The starting design is an antibody Fv modelled against a putative pre-16S rRNA nuclease from a Planctomycetota bacterium, possibly one domain of that protein.

Target: MRNAGAALALDLGAKRCGLAVTDALRLSLQPLDALPHGLEDPRLADALASLFDERDLCTFVLGLPLNMDGSEGPAAQAVRACGARLAARFPAVRVTYQDERLSSKEAEELLREQGLHGRKARAARDSASALVILRDWIRAQEP

Starting design: VH: EVKLEESGGGLVQPGGSMKLSCAASGFDAGDYFMDWVRQSPEKGLEWVAEIGPKKHPGAIHYAESVKGRFTVSRDDSKSSVYLQMNSLRAEDTGIYYCSGINFQYWGQGTLVTVSA VL: QVVLTQSPGIMSASPGEKVTITCSASSSLNNMYWFQQKPGTSPKLWIYSVFILASGVPARFRGSGSGTSYSLTISRMEAEDAATYYCQQTDHYPFTFGGGTKLEIK

The two are predicted to dock like this:
């Protein structure tokens, strides 16, 4: 397997951003503490830049909040606008999207399964949807 | 001013080899994903290969039709990307474009004709 | 590989007419690009991220769609819009283009 670089999933909310990351070989997934910056917050990019400097990130995966019928509403369009801003700010990082319509149920099940302690338990709760977004995106990359 | 300029195209016989160059100015090509796209009347636009930024050296991908025959590479000291084409076939005939910054910028293209 | 099928292959429109060009994907996608190309020139990025117009693209253009069905719409055709339009997906390697739609002015 070639080193594809780490991927970071973003669950963009109005006031906060859930985060999950892979290792550089995309073999393991880890939740990170959520950022206190939503999709419209101009400080979000600077917070992400700190993570970029500390990790070998090559891809951002933004959860795409489609309507249940699969159509795009204002929420999905706001995420795409945020993605365009991130792509301009991070030219070495590819920005892509992942349909998140059914991720809430799987996030709840993931939390029940993990048995986490301390900081990892808090990160898992705060970023559970980002974990599901990232896992779903990785599955979609497999043949 | 961002510019991409392809060169190296021409006439070549089937089974032959050719190396295309893409020179970038106005930005550092080593900081971006860079792509080769070709165009022919029969097939329209066809993505050929991608090379990632220098910090992601394993981010290299090929279209199935060229895998094993074409090699994409870069020379960061010249802000240039290359496409080495071997075992050329008639169906490889077309205009070859270099594209960068998420397909926002394209060169003028260089014509490759593979004909007996 | 994801196959993109554009429809129609060729069409004509009079000035002021609404034009719709479609792009159908063989599997569900989360992103779509559109390019405009005039004879003798390189493709130009026209629409990205499904609906965002590239710099300098007139507001009469609109991108839309999701899943397997995407569209480029011109609300009122102008003579300068005559060109070939291509859709492209970058969700999965290999990246693929549609076959193109040649739009002519009547």
């Amino acid at each position: 397997m070639r080193n594809a670089g780490a991927a970071l999933a973003l669950d963009l909310g109005a006031k906060r951003c859930g985060l999950a990351v892979t290792d550089a070989l995309r073999l393991s997934l880890q939740p990170l503490d959520a950022l206190p910056h939503g999709l419209e917050d101009p400080r979000l990019a600077d917070a992400l830049a700190s993570l970029f400097d500390e990790r070998d990130l090559c891809t951002f995966v933004l959860g795409l909040p489609l309507n249940m019928d699969g159509s795009e509403g204002p929420a999905a369009q706001a995420v795409r606008a945020c993605g365009a801003r991130l792509a301009a700010r991070f030219p070495a990082v590819r920005v892509t999207y992942q349909d998140e319509r059914l991720s809430s149920k799987e996030a709840e099940e993931l939390l029940r399964e993990q048995g986490l302690h301390g900081r990892k338990a808090r990160a898992a709760r705060d970023s559970a949807s980002a974990l599901v977004i990232l896992r779903d995106w990785i599955r979609a990359q497999e043949p | 001013e961002v510019k991409l300029e392809e060169s190296g195209g021409g006439l070549v016989q089937p089974g032959g080899s050719m190396k295309l160059s893409c020179a970038a100015s106005g930005f550092d090509a080593g900081d971006y994903f860079m792509d080769w796209v070709r165009q022919s009347p029969e097939k329209g636009l066809e993505w050929v290969a991608e090379i990632g930024p220098k910090k992601h050296p394993g981010a290299i991908h090929y279209a199935e039709s060229v895998k094993g025959r074409f090699t994409v590479s870069r020379d960061d000291s010249k802000s240039s990307v290359y496409l080495q084409m071997n075992s050329l076939r008639a169906e490889d005939t077309g205009i070859y474009y270099c594209s960068g910054i998420n397909f926002q910028y394209w060169g003028q293209g260089t014509l490759v004709t593979v004909s007996a | 590989q994801v196959v993109l099928t554009q429809s129609p292959g060729i069409m004509s429109a009079s000035p002021g007419e609404k034009v719709t060009i479609t792009c159908s994907a063989s599997s569900s996608l989360n992103n779509m690009y559109w390019f405009q190309q005039k004879p003798g020139t390189s493709p130009k990025l026209w629409i990205y991220s499904v609906f965002i117009l590239a710099s300098g693209v007139p507001a009469r253009f609109r991108g839309s769609g999701s899943g397997t069905s995407y569209s480029l719409t011109i609300s009122r055709m102008e003579a300068e819009d005559a060109a070939t339009y291509y859709c492209q997906q970058t969700d999965h390697y290999p990246f693929t283009f549609g076959g193109g739609t040649k739009l002519e002015i009547k």

Numbering is sequential along each chain. H: and L: mark the binder's heavy and light chains, and unprefixed residues belong to the target. All structures and binding changes are computational predictions, unconfirmed by measurement.

The heavy chain sits over the loop at Pro91 and Ala92, reaches Asp56 to Cys58, and forms a salt bridge from H:Glu50 to Arg94. The light chain covers the strand from Tyr97 to Asp99, helical Gln77 and Arg80, and Ala140. Each trial tests one swap against the reference, the best design so far.

## Trial 1: L:His92

The first swap puts phenylalanine in place of L:His92, a CDR-L3 residue resting against Ala140. For this variant, predicted affinity rises relative to the starting design, and the swap is carried forward. The new ring keeps the same partner, and its nonpolar face probably suits alanine's methyl group better.

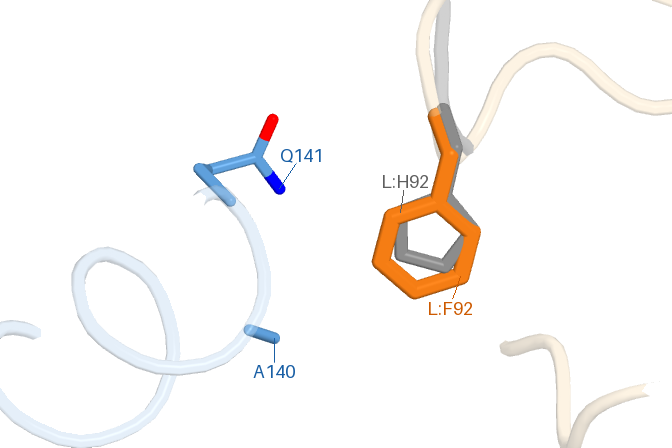
Phenylalanine in place of L:His92 near Ala140 and Gln141, with the old side chain gray, the new one orange and target residues blue. Dashes in these pictures mark polar contacts in a single prediction; the text goes by what most predictions agree on, which may be fewer bonds.

## Trial 2: H:His56

Lysine goes in place of H:His56, which lies in CDR-H2 against Asp56 and Cys58 and hydrogen-bonds to the Leu57 backbone. Here the swap sharply lowers predicted binding. No reliable bound arrangement emerges. A positive charge might seem suited to Asp56, but a long, flexible chain may fit less well than the compact ring.

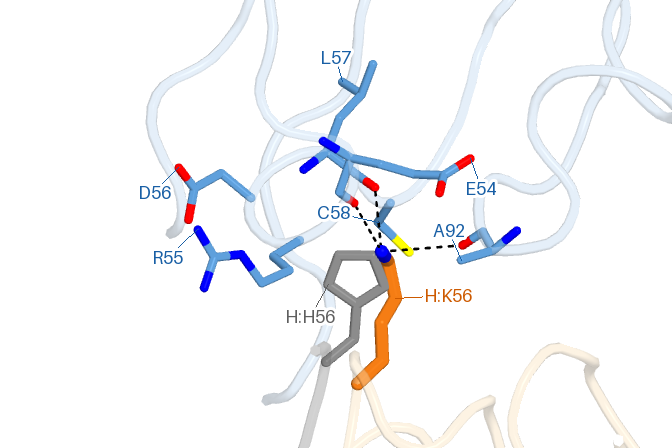
Lysine in place of H:His56, with Asp56, Leu57 and Cys58.

## Trial 3: L:Asn31

This trial places tyrosine in place of L:Asn31, a CDR-L1 residue touching Tyr97. Predicted binding deteriorates greatly versus the reference. The complex cannot be modelled with confidence, so crowding by the larger ring is only a possible explanation.

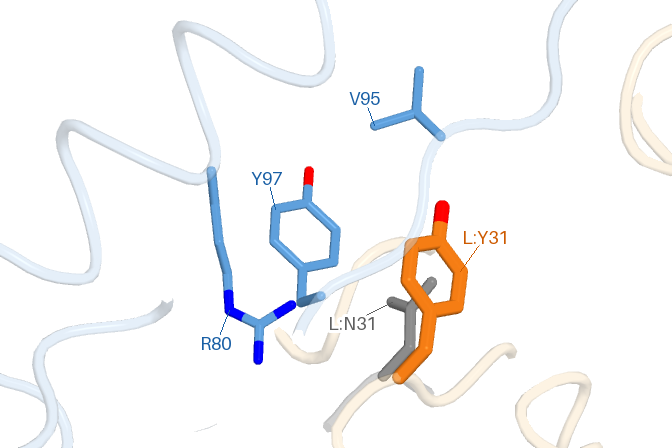
Tyrosine in place of L:Asn31, with Arg80, Val95 and Tyr97.

## Trial 4: H:Phe33

The swap is tryptophan in place of H:Phe33, which leans on Arg94 from CDR-H1. For this variant, predicted affinity stays about level, and the reference keeps phenylalanine. Tryptophan retains the Arg94 contact and adds a hydrogen bond to the Ala92 backbone without evident benefit. Either aromatic face seems adequate beside the arginine.

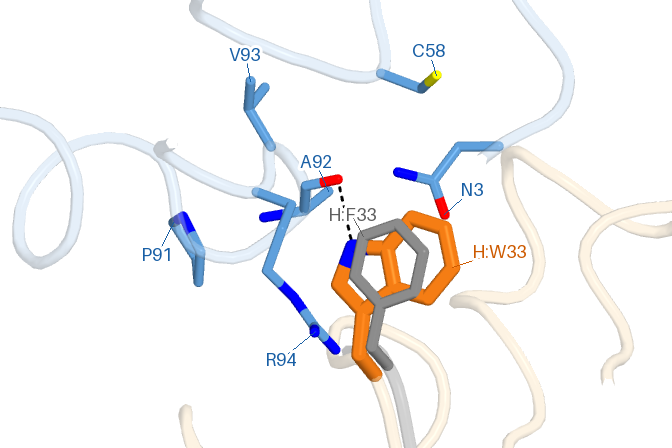
Tryptophan in place of H:Phe33, with Ala92 and Arg94.

## Trial 5: H:His56

Arginine is tried in place of H:His56, the ring contacting Asp56, Leu57 and Cys58. Here the swap lowers predicted binding by a wide margin. As with lysine, the binder's placement is uncertain, again suggesting that a long cationic chain cannot reproduce histidine's fit.

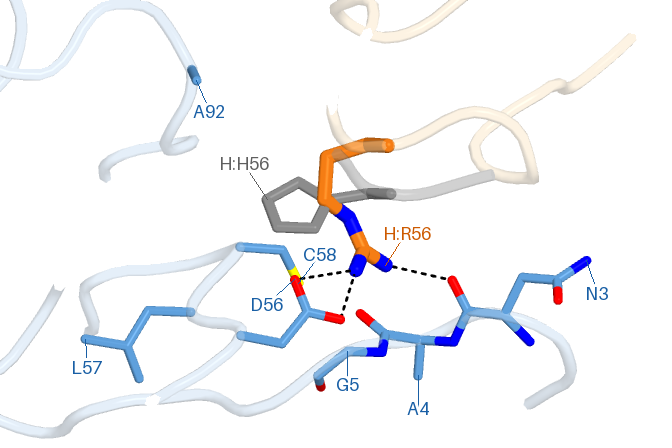
Arginine in place of H:His56, with Asp56, Leu57 and Cys58.

## Trial 6: L:Asn30

Glycine goes in place of L:Asn30 in CDR-L1. The asparagine lies along Tyr97 and Gln98 and hydrogen-bonds to the Tyr97 backbone, while its own backbone bonds to Arg80. Predicted binding deteriorates versus the reference. Only the Arg80 bond survives, so the loss likely reflects the missing side chain's hold on the strand.

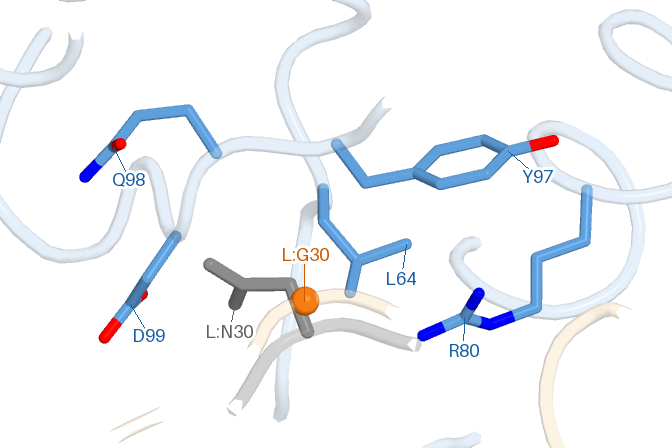
Glycine in place of L:Asn30, with Arg80, Tyr97 and Gln98.

## Trial 7: L:Asn31

The swap is aspartate in place of L:Asn31, the neighbour of Tyr97. For this variant, predicted affinity rises, and it becomes the reference. Aspartate keeps the Tyr97 contact and forms a salt bridge with Arg80, which L:Ser49 now also touches. The gain plausibly comes from adding a complementary charge with almost no change in size, unlike tyrosine.

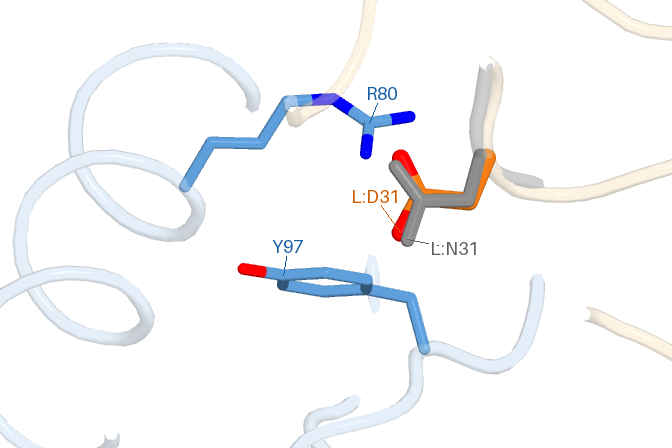
Aspartate in place of L:Asn31, with Arg80 and Tyr97.

## Trial 8: L:Asn30

Serine is tried in place of L:Asn30, which in this reference bonds to Arg80 and the backbones of Tyr97 and Asp99, and lies along Tyr97 and Gln98. Here the swap greatly lowers predicted binding. Serine keeps the Arg80 and Tyr97 interactions but loses Gln98 and Asp99, and L:Ser49 leaves Arg80. Asparagine's reach appears to matter, although the contacts do not explain why serine costs more than glycine did against the earlier reference.

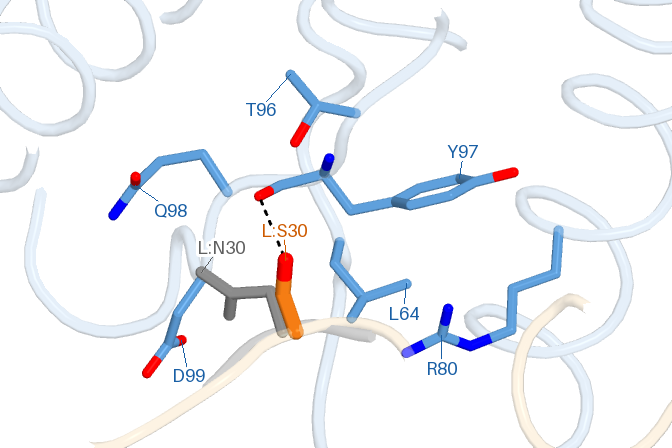
Serine in place of L:Asn30, with Arg80, Tyr97, Gln98 and Asp99.

## Trial 9: L:Ile52

This trial puts tryptophan in place of L:Ile52, a CDR-L2 residue set against Arg80. Predicted binding deteriorates steeply versus the reference. Tryptophan only grazes Gln77, Arg80 and Ala81, although L:Phe51 gains a contact with Glu72. The broad indole probably cannot settle against the helix as isoleucine does.

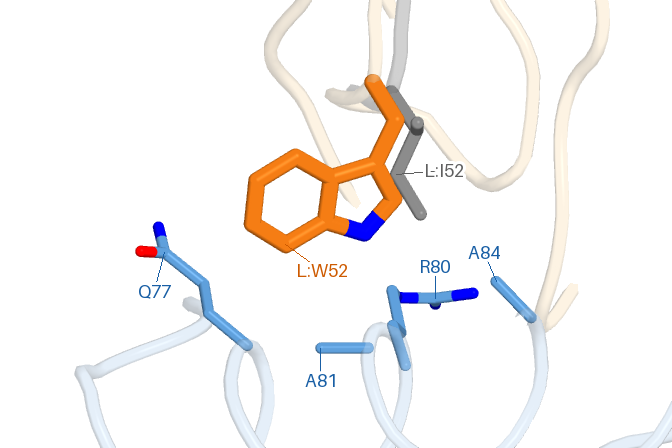
Tryptophan in place of L:Ile52, with Gln77, Arg80, Ala81 and Ala84.

## Trial 10: H:His56

Asparagine goes in place of H:His56, which now touches Asp56 through Cys58 and hydrogen-bonds to Asp56 and the Leu57 backbone. For this variant, predicted affinity falls. Asparagine makes only glancing contact with Asn3, Ala4, Gly5 and Cys58, and the hydrogen bonds disappear. A smaller polar group apparently cannot stand in for the ring.

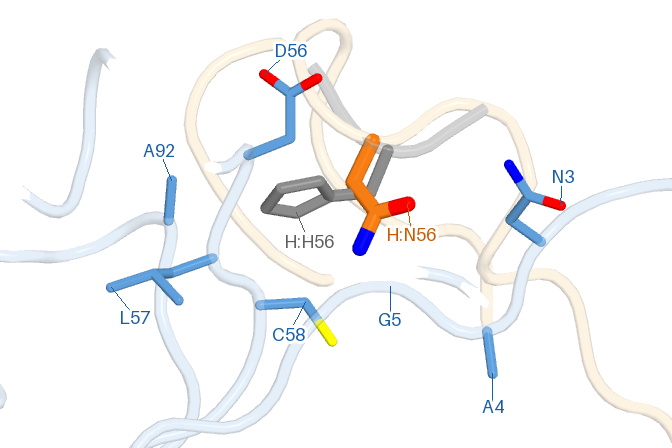
Asparagine in place of H:His56, with Asn3 to Gly5 and Asp56 to Cys58.

## Trial 11: H:Phe33

The swap is leucine in place of H:Phe33, the ring beside Arg94. Here it lowers predicted binding substantially. Leucine still touches Arg94, so the contacts alone do not explain the drop. Since tryptophan is tolerated, an aromatic face, which can interact favorably with arginine's charge, may be what matters.

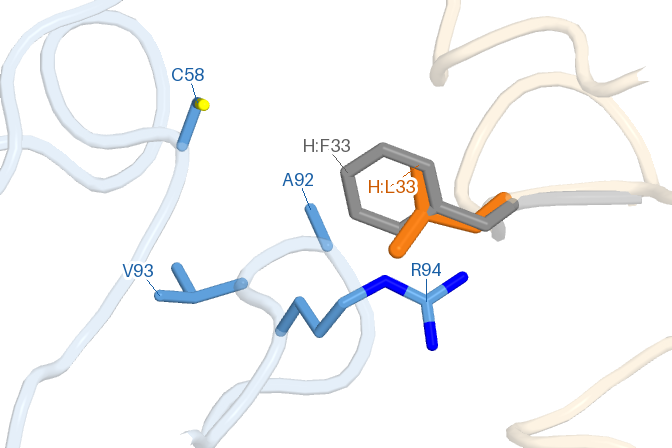
Leucine in place of H:Phe33, with Cys58, Ala92 and Arg94.

## Trial 12: H:His56

Tryptophan is tried in place of H:His56, with its packing along Asp56 to Cys58 and hydrogen bonds to Asp56 and Leu57. Predicted binding deteriorates severely versus the reference. Tryptophan covers the same residues but trades those bonds for one to the Ala92 backbone. Together, the swaps here suggest a need for histidine's particular combination of size and hydrogen-bonding geometry.

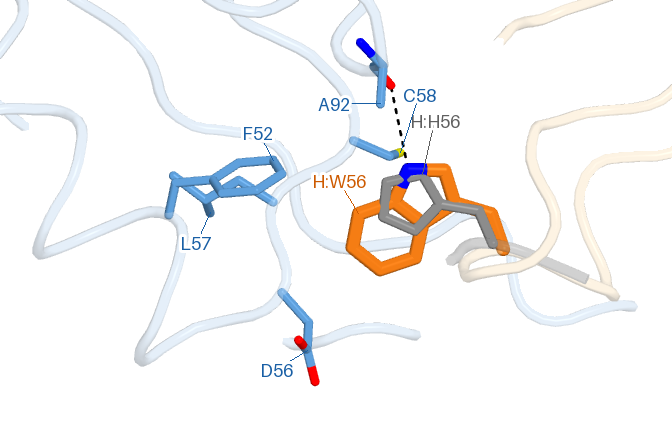
Tryptophan in place of H:His56, with Asp56, Leu57, Cys58 and Ala92.

## Trial 13: H:Pro53

Leucine goes in place of H:Pro53, which rests on Ala92 from CDR-H2. For this variant, predicted affinity rises, and it becomes the reference.

Leucine itself only brushes Ala92. Elsewhere, H:Tyr32 reaches Ala92, H:Phe33 meets Cys58, and H:Asp35 forms a salt bridge with Arg94. Meanwhile H:His56 loses its Leu57 hydrogen bond and Cys58 contact, and L:Ser49 leaves Arg80. The benefit is probably indirect, with removal of the rigid proline letting the heavy chain reseat.

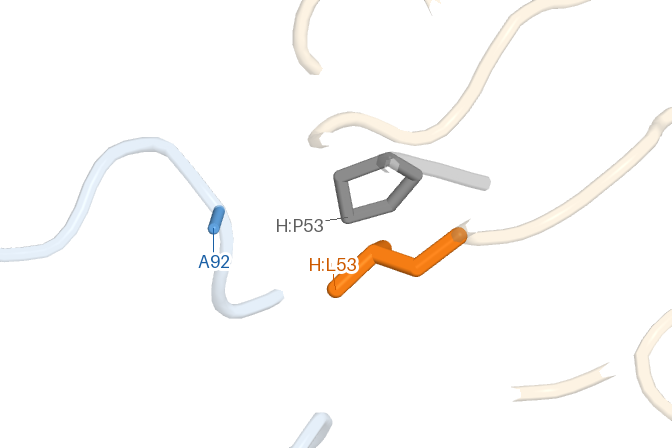
Leucine in place of H:Pro53, with Ala92.

## Trial 14: H:Tyr32

The swap is serine in place of H:Tyr32, a CDR-H1 residue covering Pro91 and Ala92. Here it keeps predicted binding roughly steady, and the reference retains tyrosine. Serine makes no lasting target contact, but H:Leu53 closes onto Ala92 and may compensate.

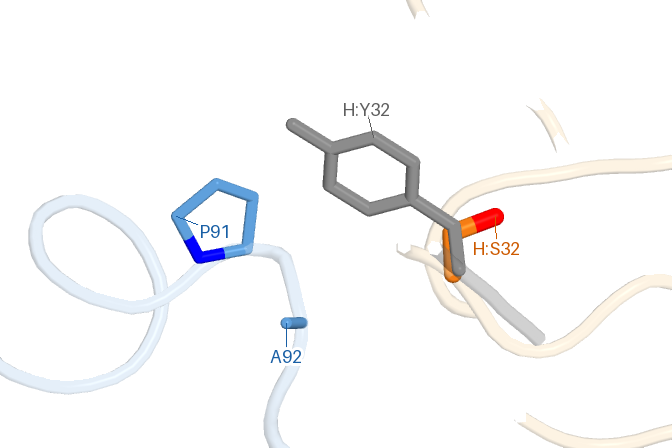
Serine in place of H:Tyr32, with Pro91 and Ala92.

## The resulting design

The best design comes from trial 13 and carries L:Phe92, L:Asp31 and H:Leu53. Its predicted binding is far better than that of the starting design, and its interface is modelled with confidence.

Final design: VH: EVKLEESGGGLVQPGGSMKLSCAASGFDAGDYFMDWVRQSPEKGLEWVAEIGLKKHPGAIHYAESVKGRFTVSRDDSKSSVYLQMNSLRAEDTGIYYCSGINFQYWGQGTLVTVSA VL: QVVLTQSPGIMSASPGEKVTITCSASSSLNDMYWFQQKPGTSPKLWIYSVFILASGVPARFRGSGSGTSYSLTISRMEAEDAATYYCQQTDFYPFTFGGGTKLEIK

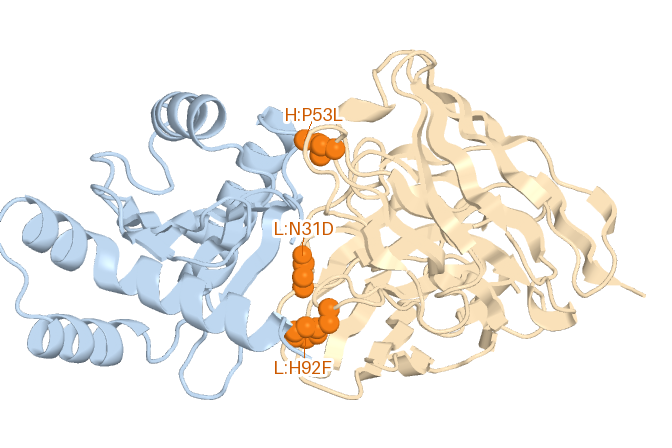
The whole final complex, with the target pale blue, the binder pale orange and side chains that differ from the start as orange spheres.

## What the target wants

The predictions favor a binder that surrounds Arg80 and Arg94 with acidic and nonpolar side chains. Arg80 pairs with L:Asp31 and lies against L:Val50 and L:Phe51. Arg94 pairs with H:Asp35 and H:Glu50, hydrogen-bonds to H:Asn102 and L:Tyr93, and is flanked by H:Phe33 and L:Phe95. Of these positions only L:31 and H:33 are tested, and they favor a small acid and an aromatic ring, respectively.

The models also favor asparagine at L:30 along Tyr97 and Gln98, histidine at H:56 beside Asp56, and phenylalanine at L:92 over Ala140. Leucine is preferred to proline at H:53, apparently through its effect on neighbouring contacts, while H:32 tolerates losing its ring.

The predictions disfavor bulky aromatics at L:31 and L:52, shorter residues at L:30, leucine at H:33, and every replacement tried at H:56, including positive charges near Asp56.